Nanobody replacements at the strand face of CyaY

A tryptophan sits among the strand residues of the site studied here, its broad aromatic ring accompanied by small aliphatic side chains, histidines and charged groups. The target is the iron-sulfur cluster assembly protein CyaY from Pseudomonadota, and the binder is a nanobody. Every structure and binding outcome below comes from prediction, and none has been measured.

Target sequence: MMTESEFIRASEALFEHIEDQIDENGWDFDCRFAGNVLTIEAGDGAQIIVNRHTPNQELWIAAKSGGYHFAEQNGKWLATRDGRDFYDVLNEALSAASGEAVEIAEL

Starting nanobody: QVQLQESGGGVVGPGGSLRLACAFSGRTFRVLIAAWFRQTPGEERDFVAAIWWGDGATSYGDFVEGRFTITRDNAKNTVNLQMNFLKPEDTADYYCAAAILLDNDIVKYYWGQGTQVTVSS

Predicted structure:
Amino acid sequence: MMTESEFIRASEALFEHIEDQIDENGWDFDCRFAGNVLTIEAGDGAQIIVNRHTPNQELWIAAKSGGYHFAEQNGKWLATRDGRDFYDVLNEALSAASGEAVEIAEL
Amino acid sequence: QVQLQESGGGVVGPGGSLRLACAFSGRTFRVLIAAWFRQTPGEERDFVAAIWWGDGATSYGDFVEGRFTITRDNAKNTVNLQMNFLKPEDTADYYCAAAILLDNDIVKYYWGQGTQVTVSS
């Protein structure tokens, strides 16, 4: 279990990484961070929502396929319901929204 | 397309209770996740509670300490926050927020305009 400070640093690094990967690869998404919510918007207005819940040390994704929440285990973020990896869920959502293969590389 | 309307805020003494409600309205939509946040001037919004619409799983901020309960009403398209044993430090603007799947298969995140809760002796 991370300390609160460790979680804040890890989640901030993750959000910056996502933004950087989108910029570096030139994928057509606009990112905005406000209120602990990272909003990733595709060209047609579809959004993928990535949020952090600092007190519970969880991340969550809301996408067309549904809502997921993730807890940290041994350096990975895994969905609490079924164990899916955070990047797998995120990349699936981004690829579906853009209509092309999108792959945010794991940190 | 979708509007979030908070209600139930007000002034209450320490130890009192309030029930906040957030109504979702608009054309065809599905709520995926709903949450409550709170904010004092000059600070970022703090997470209060969330509920996953599909399975009803809930999550709470540590400061809640078992005093608040988030619930949903699928028939009325509302999310509620029952707040008990209120303290002066719970004074804030409370915001409803939600990730919503629209009828054109687009997910969007919406915020309400907030409702003020004031706890004073």

Numbering is sequential along each chain, not by an antibody scheme. At the start, the binder's CDR1 and CDR2 cover target Trp60 and Gly67, while CDR3 runs along target Gly45 to Ile49 and reaches Lys64. Each candidate is made from the best design so far, the incumbent, and compared with it.

Candidate 1. Predicted binding after W52E/D105Q is far better than that of the starting design. In CDR2, Trp52 lies against target Trp60, Gly67 and His69; Glu52 gives up Gly67 but adds a salt bridge to target Arg81. In CDR3, Gln105 loses the salt bridge that Asp105 makes with target Lys64 and only grazes it. Binder Leu32 also gains contact with target Ala62. The gain cannot be divided between the replacements, and both carry forward.

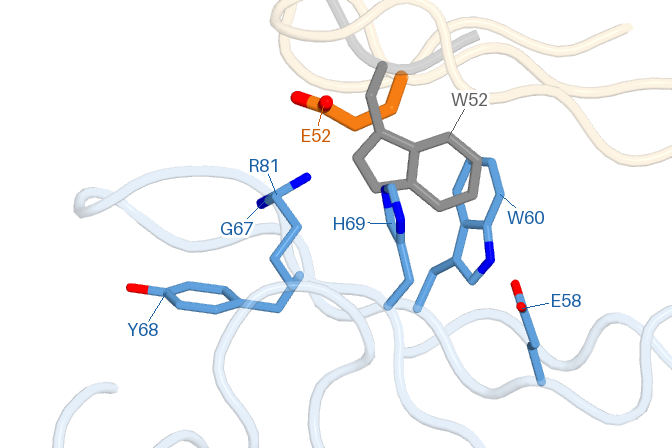
W52E, with the old side chain in gray, the new one in orange, and target residues including Trp60, His69 and Arg81 in blue. The close-ups each come from a single predicted structure, whose polar contacts are dashed; the discussion ignores those that don't recur across predictions.

Candidate 2. The I33L/Y109R variant's modelled grip on the target is looser than before. CDR1 Leu33 keeps target Trp60 but loses the contact Ile33 has with Ala62. CDR3 Arg109, like the tyrosine, rests on target Val37 and Ile49 and hydrogen-bonds through its backbone to Gln47. A charged side chain may suit that aliphatic patch less than a ring does, though either replacement could be responsible. The incumbent stays.

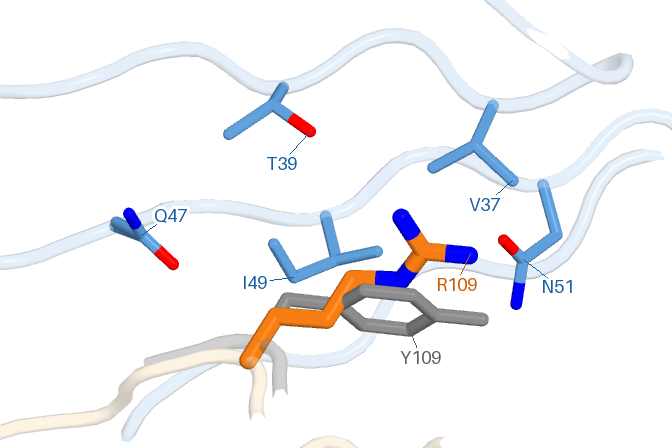
Y109R near target Val37, Gln47 and Ile49.

Candidate 3. The call for L32H is that predicted binding is down. CDR1 Leu32 leans on target Ala62, whereas histidine moves to Gly66 and hydrogen-bonds to the backbone of Ala63 and Lys64. Those polar contacts apparently do not repay the lost nonpolar one, and leucine is kept.

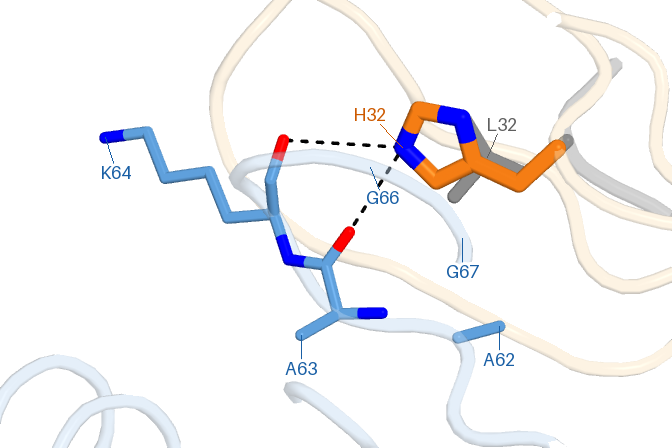
L32H beside target Ala62, Ala63, Lys64 and Gly66.

Candidate 4. For the I51E/I106G variant, computed affinity relative to the incumbent falls. CDR2 position 51 only brushes target Trp60 with either side chain. CDR3 Ile106 covers target Gly45 and Ala46, while glycine hardly reaches Ala46. Losing that cover is a plausible cost, but so is placing a charge at a normally inward-facing nanobody position. Neither replacement is kept.

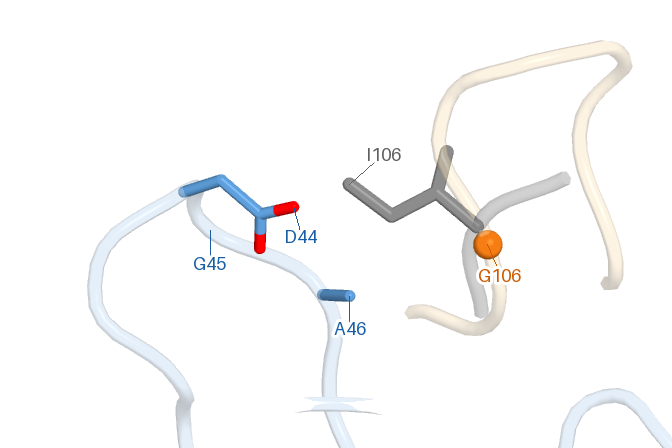
I106G next to target Asp44, Gly45 and Ala46.

Candidate 5. The predicted grip of the L32I/K108R variant tightens. Ile32 retains target Ala62 and adds Gly66. In CDR3, Lys108 simply lies against target Gln47; arginine keeps that contact, forms a salt bridge with Glu41 and hydrogen-bonds to the Gly45 backbone, although binder Ile106 loses touch with Gly45. The guanidinium group can serve several acceptors at once, which may help, but the credit belongs to the pair. This becomes the incumbent.

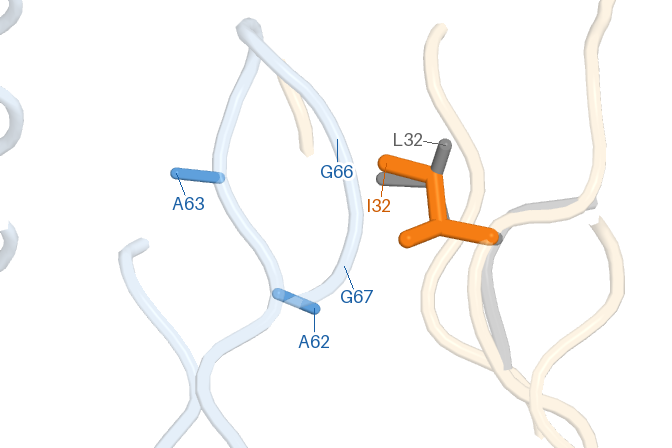
L32I with target Ala62, Ala63, Gly66 and Gly67.

Candidate 6. With S59H introduced, the expected affinity falls. CDR2 Ser59 nestles against target His53 and Trp60 and hydrogen-bonds to His53 and Asn56. Histidine instead engages target Glu58 and His69, and the nanobody settles in a different position. New backbone hydrogen bonds reach target Asn36 and Asn56, but binder Ile32 leaves Ala62 and Glu52 leaves His69. The ring probably does not fit the serine's niche, and serine stays.

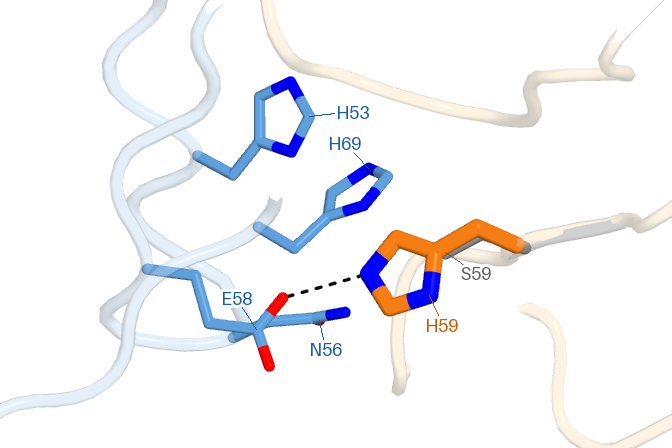
S59H with target His53, Asn56, Glu58 and His69, the old binder superposed on the new pose.

Candidate 7. Predicted binding after D55N is worse than that of the incumbent. CDR2 Asp55 forms a salt bridge with Arg81 in a target loop, whereas asparagine holds no lasting contact. The two side chains are nearly the same shape, so the negative charge is the likely contributor. Aspartate is kept.

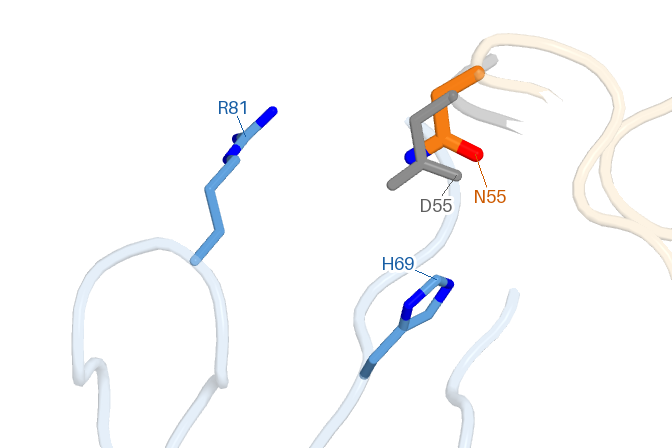
D55N near target His69 and Arg81.

Candidate 8. The I33L variant's modelled grip is no tighter or looser than before. Ile33 touches both target Trp60 and Ala62, and leucine here keeps only Ala62. This tolerance casts suspicion on Y109R in candidate 2, although the incumbent has changed since then. Isoleucine remains.

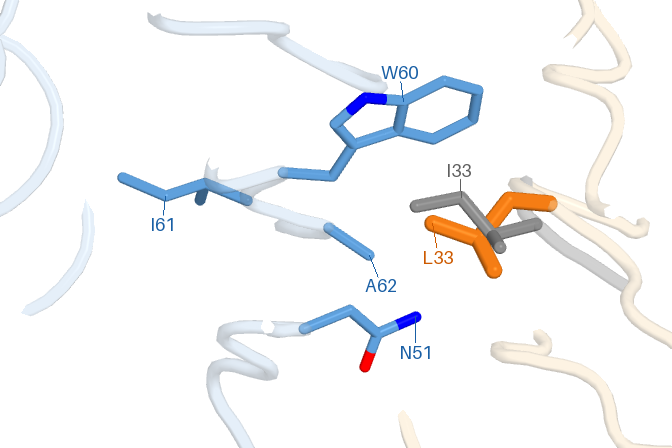
I33L beside target Trp60 and Ala62.

Candidate 9. For A99V, the call is that predicted binding is sharply down. Ala99, at the base of CDR3, sits at the edge of contact with target Ile49 and Ala62. With valine the model finds no reliable placement for the nanobody, so there are no new contacts to interpret. A branched side chain may crowd the interface or disturb the loop. Alanine stays.

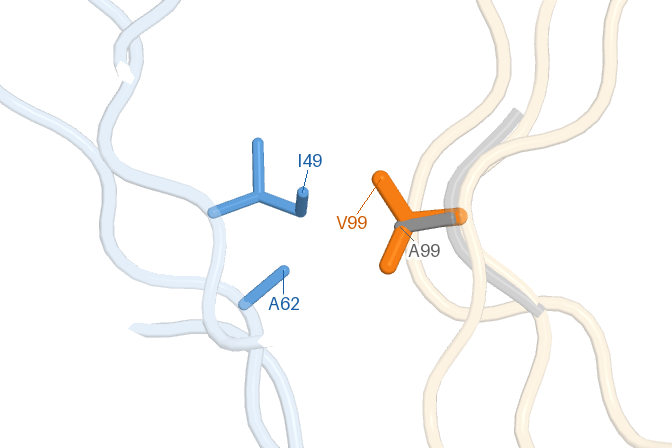
A99V with target Ile49 and Ala62.

Candidate 10. For the I51L variant, computed affinity stays level. Both isomers only skim target Trp60, so this CDR2 position seems to contribute little directly and to accept a similar hydrophobic residue. The incumbent is unchanged.

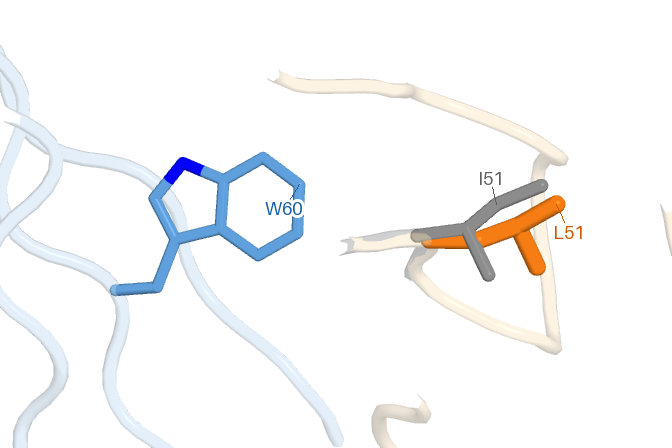
I51L near target Trp60.

Candidate 11. The predicted grip of the E52S variant neither tightens nor loosens. Serine still touches target Trp60, trades the glutamate's nonpolar contact with His69 for a hydrogen bond, and drops the salt bridge to Arg81. That bridge therefore looks replaceable from position 52, in contrast to the one from Asp55. Glutamate stays in the incumbent.

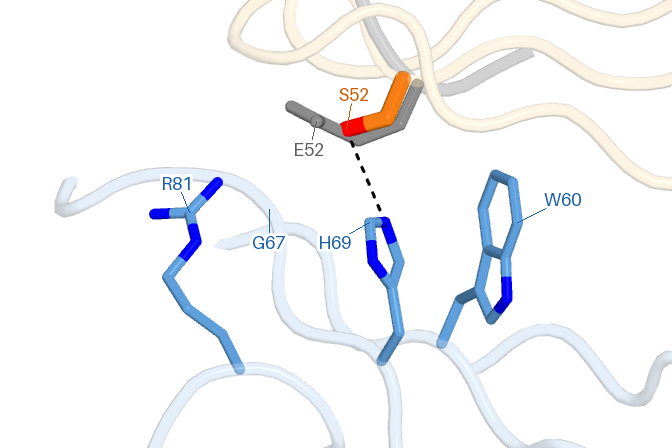
E52S among target Trp60, Gly67, His69 and Arg81.

Candidate 12. With I106D/R108G introduced, the expected affinity falls steeply. In the incumbent, Ile106 covers target Ala46 and Arg108 ties together Glu41, Gly45 and Gln47. The variant yields no trustworthy complex. Removing the arginine while adding an acid near an acidic stretch of the target could explain this, but the effects are not separated. Both replacements are dropped.

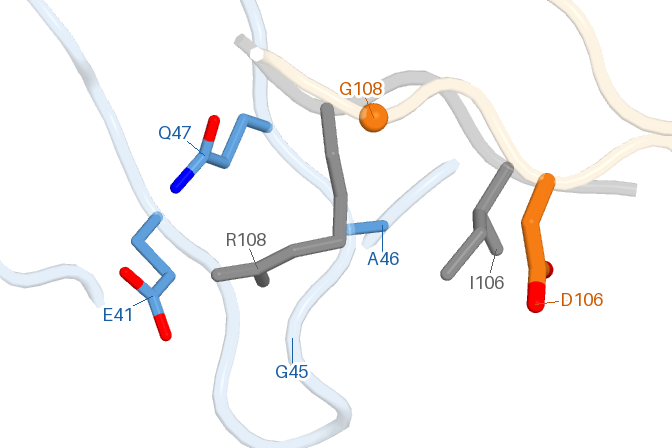
I106D/R108G with target Glu41, Gly45, Ala46 and Gln47, the variant superposed on the earlier design's pose.

Candidate 13. Predicted binding after A99W is worse than that of the incumbent. Where alanine makes only glancing contact, tryptophan spreads over target Val37, Ile49, Asn51, Trp60 and Ala62 and hydrogen-bonds to Asn51. The nanobody moves, however, and binder Ile33 loses Ala62 while Ser59 loses His53. Together with A99V, this suggests that added bulk here disrupts the surrounding fit, however well the new side chain is surrounded. Alanine is kept.

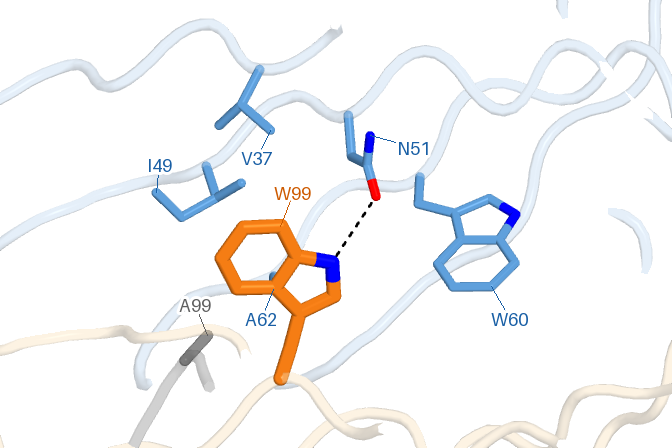
A99W against target Val37, Ile49, Asn51, Trp60 and Ala62.

Candidate 14. The I33V/I106T variant's modelled grip is looser than before. The shorter Val33 keeps target Trp60 but loses Ala62, and the more polar Thr106 still touches Ala46. The salt bridge from binder Glu52 to target Arg81 also disappears. Thinner hydrophobic cover at either position could account for the decline, and neither replacement is kept.

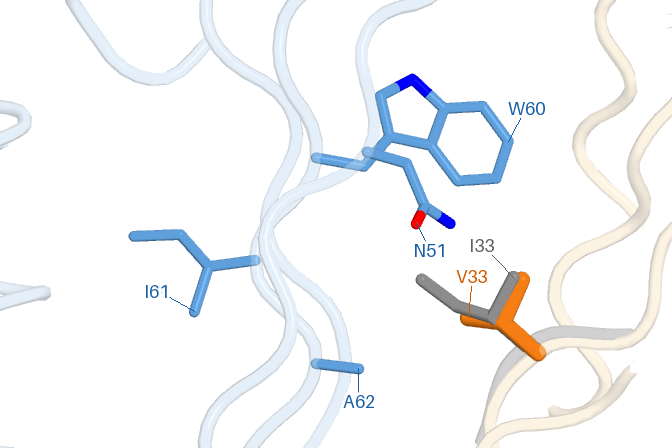
I33V beside target Trp60 and Ala62.

Candidate 15. The call for E52M is that predicted binding is sharply up. Methionine gives up the salt bridge to target Arg81 and lies along Trp60, Gly67, Tyr68 and His69. Binder Asp55 keeps its own bridge and adds a hydrogen bond to His69. Binder Phe47 and Ala99 gain contact with target Asn36 and Ile49 respectively, while a few contacts elsewhere lapse. A flexible nonpolar chain seems to follow this surface better than the polar glutamate or serine, and perhaps better than the rigid original tryptophan. Methionine carries forward.

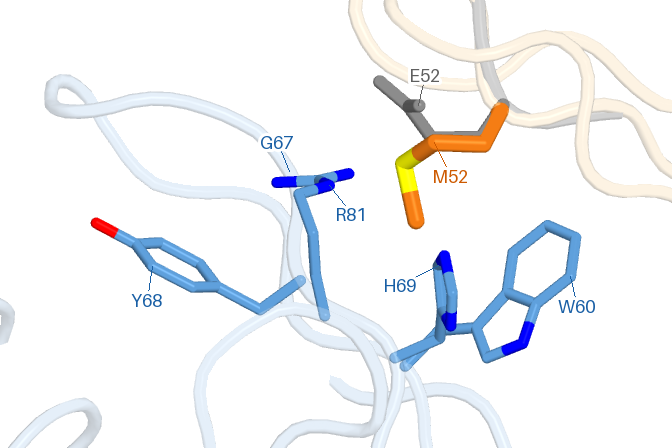
E52M with target Trp60, Gly67, Tyr68, His69 and Arg81.

Candidate 16. For the D55Y variant, computed affinity falls. Tyrosine rests against target Arg81, but both the salt bridge and the hydrogen bond to His69 are gone. As with asparagine, a neutral residue appears unable to stand in for the carboxylate. Asp55 remains.

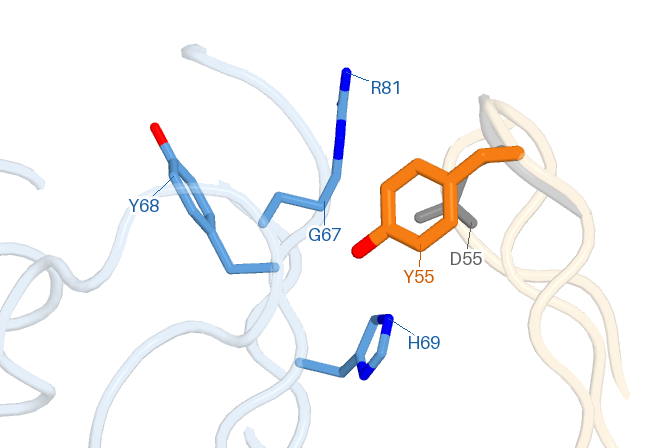
D55Y near target His69 and Arg81.

Candidate 17. The predicted grip of the S59G/R108L variant loosens. Glycine loses the serine's hydrogen bond to target His53 and its close fit against Trp60. Leucine keeps target Gln47 but cannot make the arginine's bonds to Glu41 and Gly45. Binder Val107 gains contacts with target Gln47 and Lys64, apparently too little to compensate. Either loss could matter, and the incumbent stays.

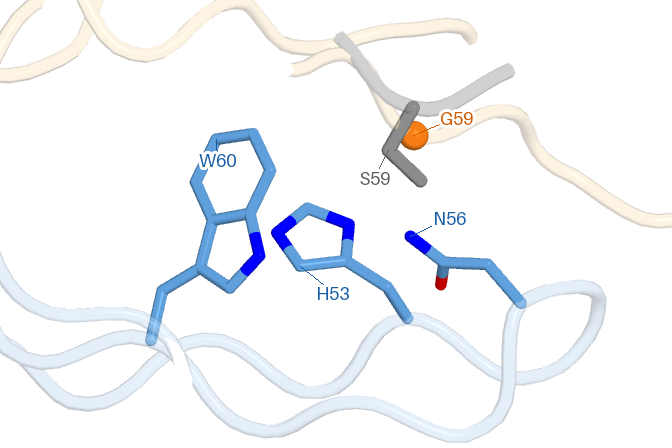
S59G with target His53, Asn56 and Trp60.

Candidate 18. With I106V/R108L introduced, the expected affinity falls steeply. Val106 still touches target Ala46, while Leu108 again keeps only Gln47, and binder Phe47 loses target Asn36. The arginine's missing polar bonds are the likeliest cost, though the contacts do not explain why this pair fares worse than the previous one. Neither replacement is kept.

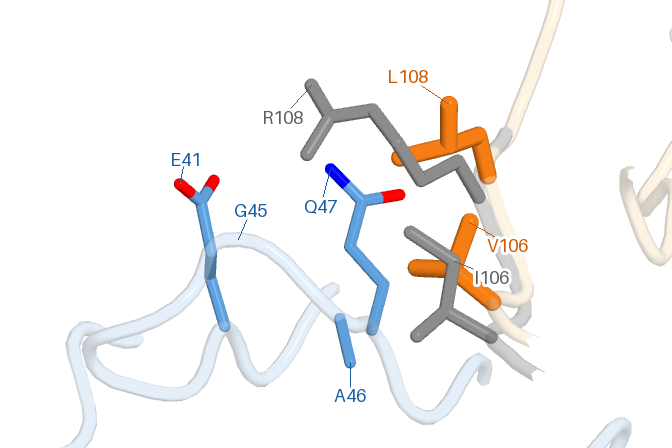
I106V/R108L with target Glu41, Gly45, Ala46 and Gln47.

The best design overall is candidate 15, which differs from the start by L32I/W52M/D105Q/K108R. It is predicted to bind far better than the starting nanobody, with a confidently modelled interface.

Final nanobody: QVQLQESGGGVVGPGGSLRLACAFSGRTFRVIIAAWFRQTPGEERDFVAAIMWGDGATSYGDFVEGRFTITRDNAKNTVNLQMNFLKPEDTADYYCAAAILLDNQIVRYYWGQGTQVTVSS

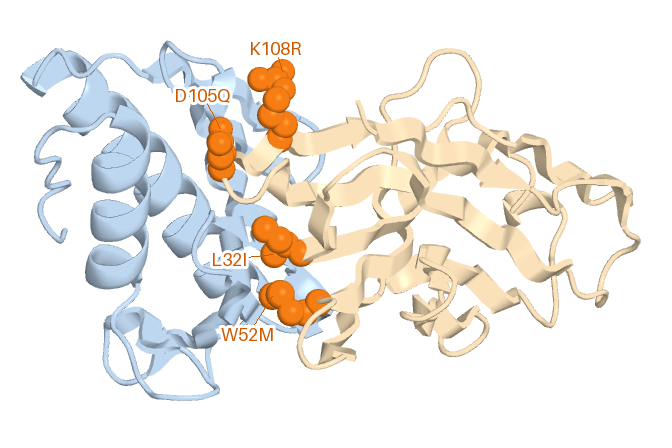
The whole final complex, with the target in pale blue, the binder in pale orange and the side chains that differ from the start as orange spheres.

The predictions favor nonpolar cover over the middle of the target's strand face, with charged partners at its edges. Binder position 52 does best with flexible methionine across target Trp60 and Gly67 to His69. Positions 32 and 33 favor aliphatic residues near target Ala62 and Trp60, with leucine tolerated at 33. At one edge, binder Asp55 supplies the negative charge for target Arg81. At the other, Arg108 reaches target Glu41 and the Gly45 backbone, though its support comes entirely from paired replacements.

The modelled interface also relies on CDR3 lying along the target strand. Binder Val107 and Tyr109 make backbone hydrogen bonds to target Gln47, Tyr109 covers Val37 and Ile49, and Ile106 covers Ala46. Val107 is never varied, and the other two only in pairs, so their individual needs are less certain. Small residues are favored at binder position 99 and at 59, where serine hydrogen-bonds to target His53.

The predictions argue against added bulk at binder positions 59 and 99, histidine at 32, a neutral residue at 55, and combinations that remove Arg108 or make position 106 smaller or more polar. They also caution against judging a replacement by its new contacts alone, since those can come at the expense of the fit around it.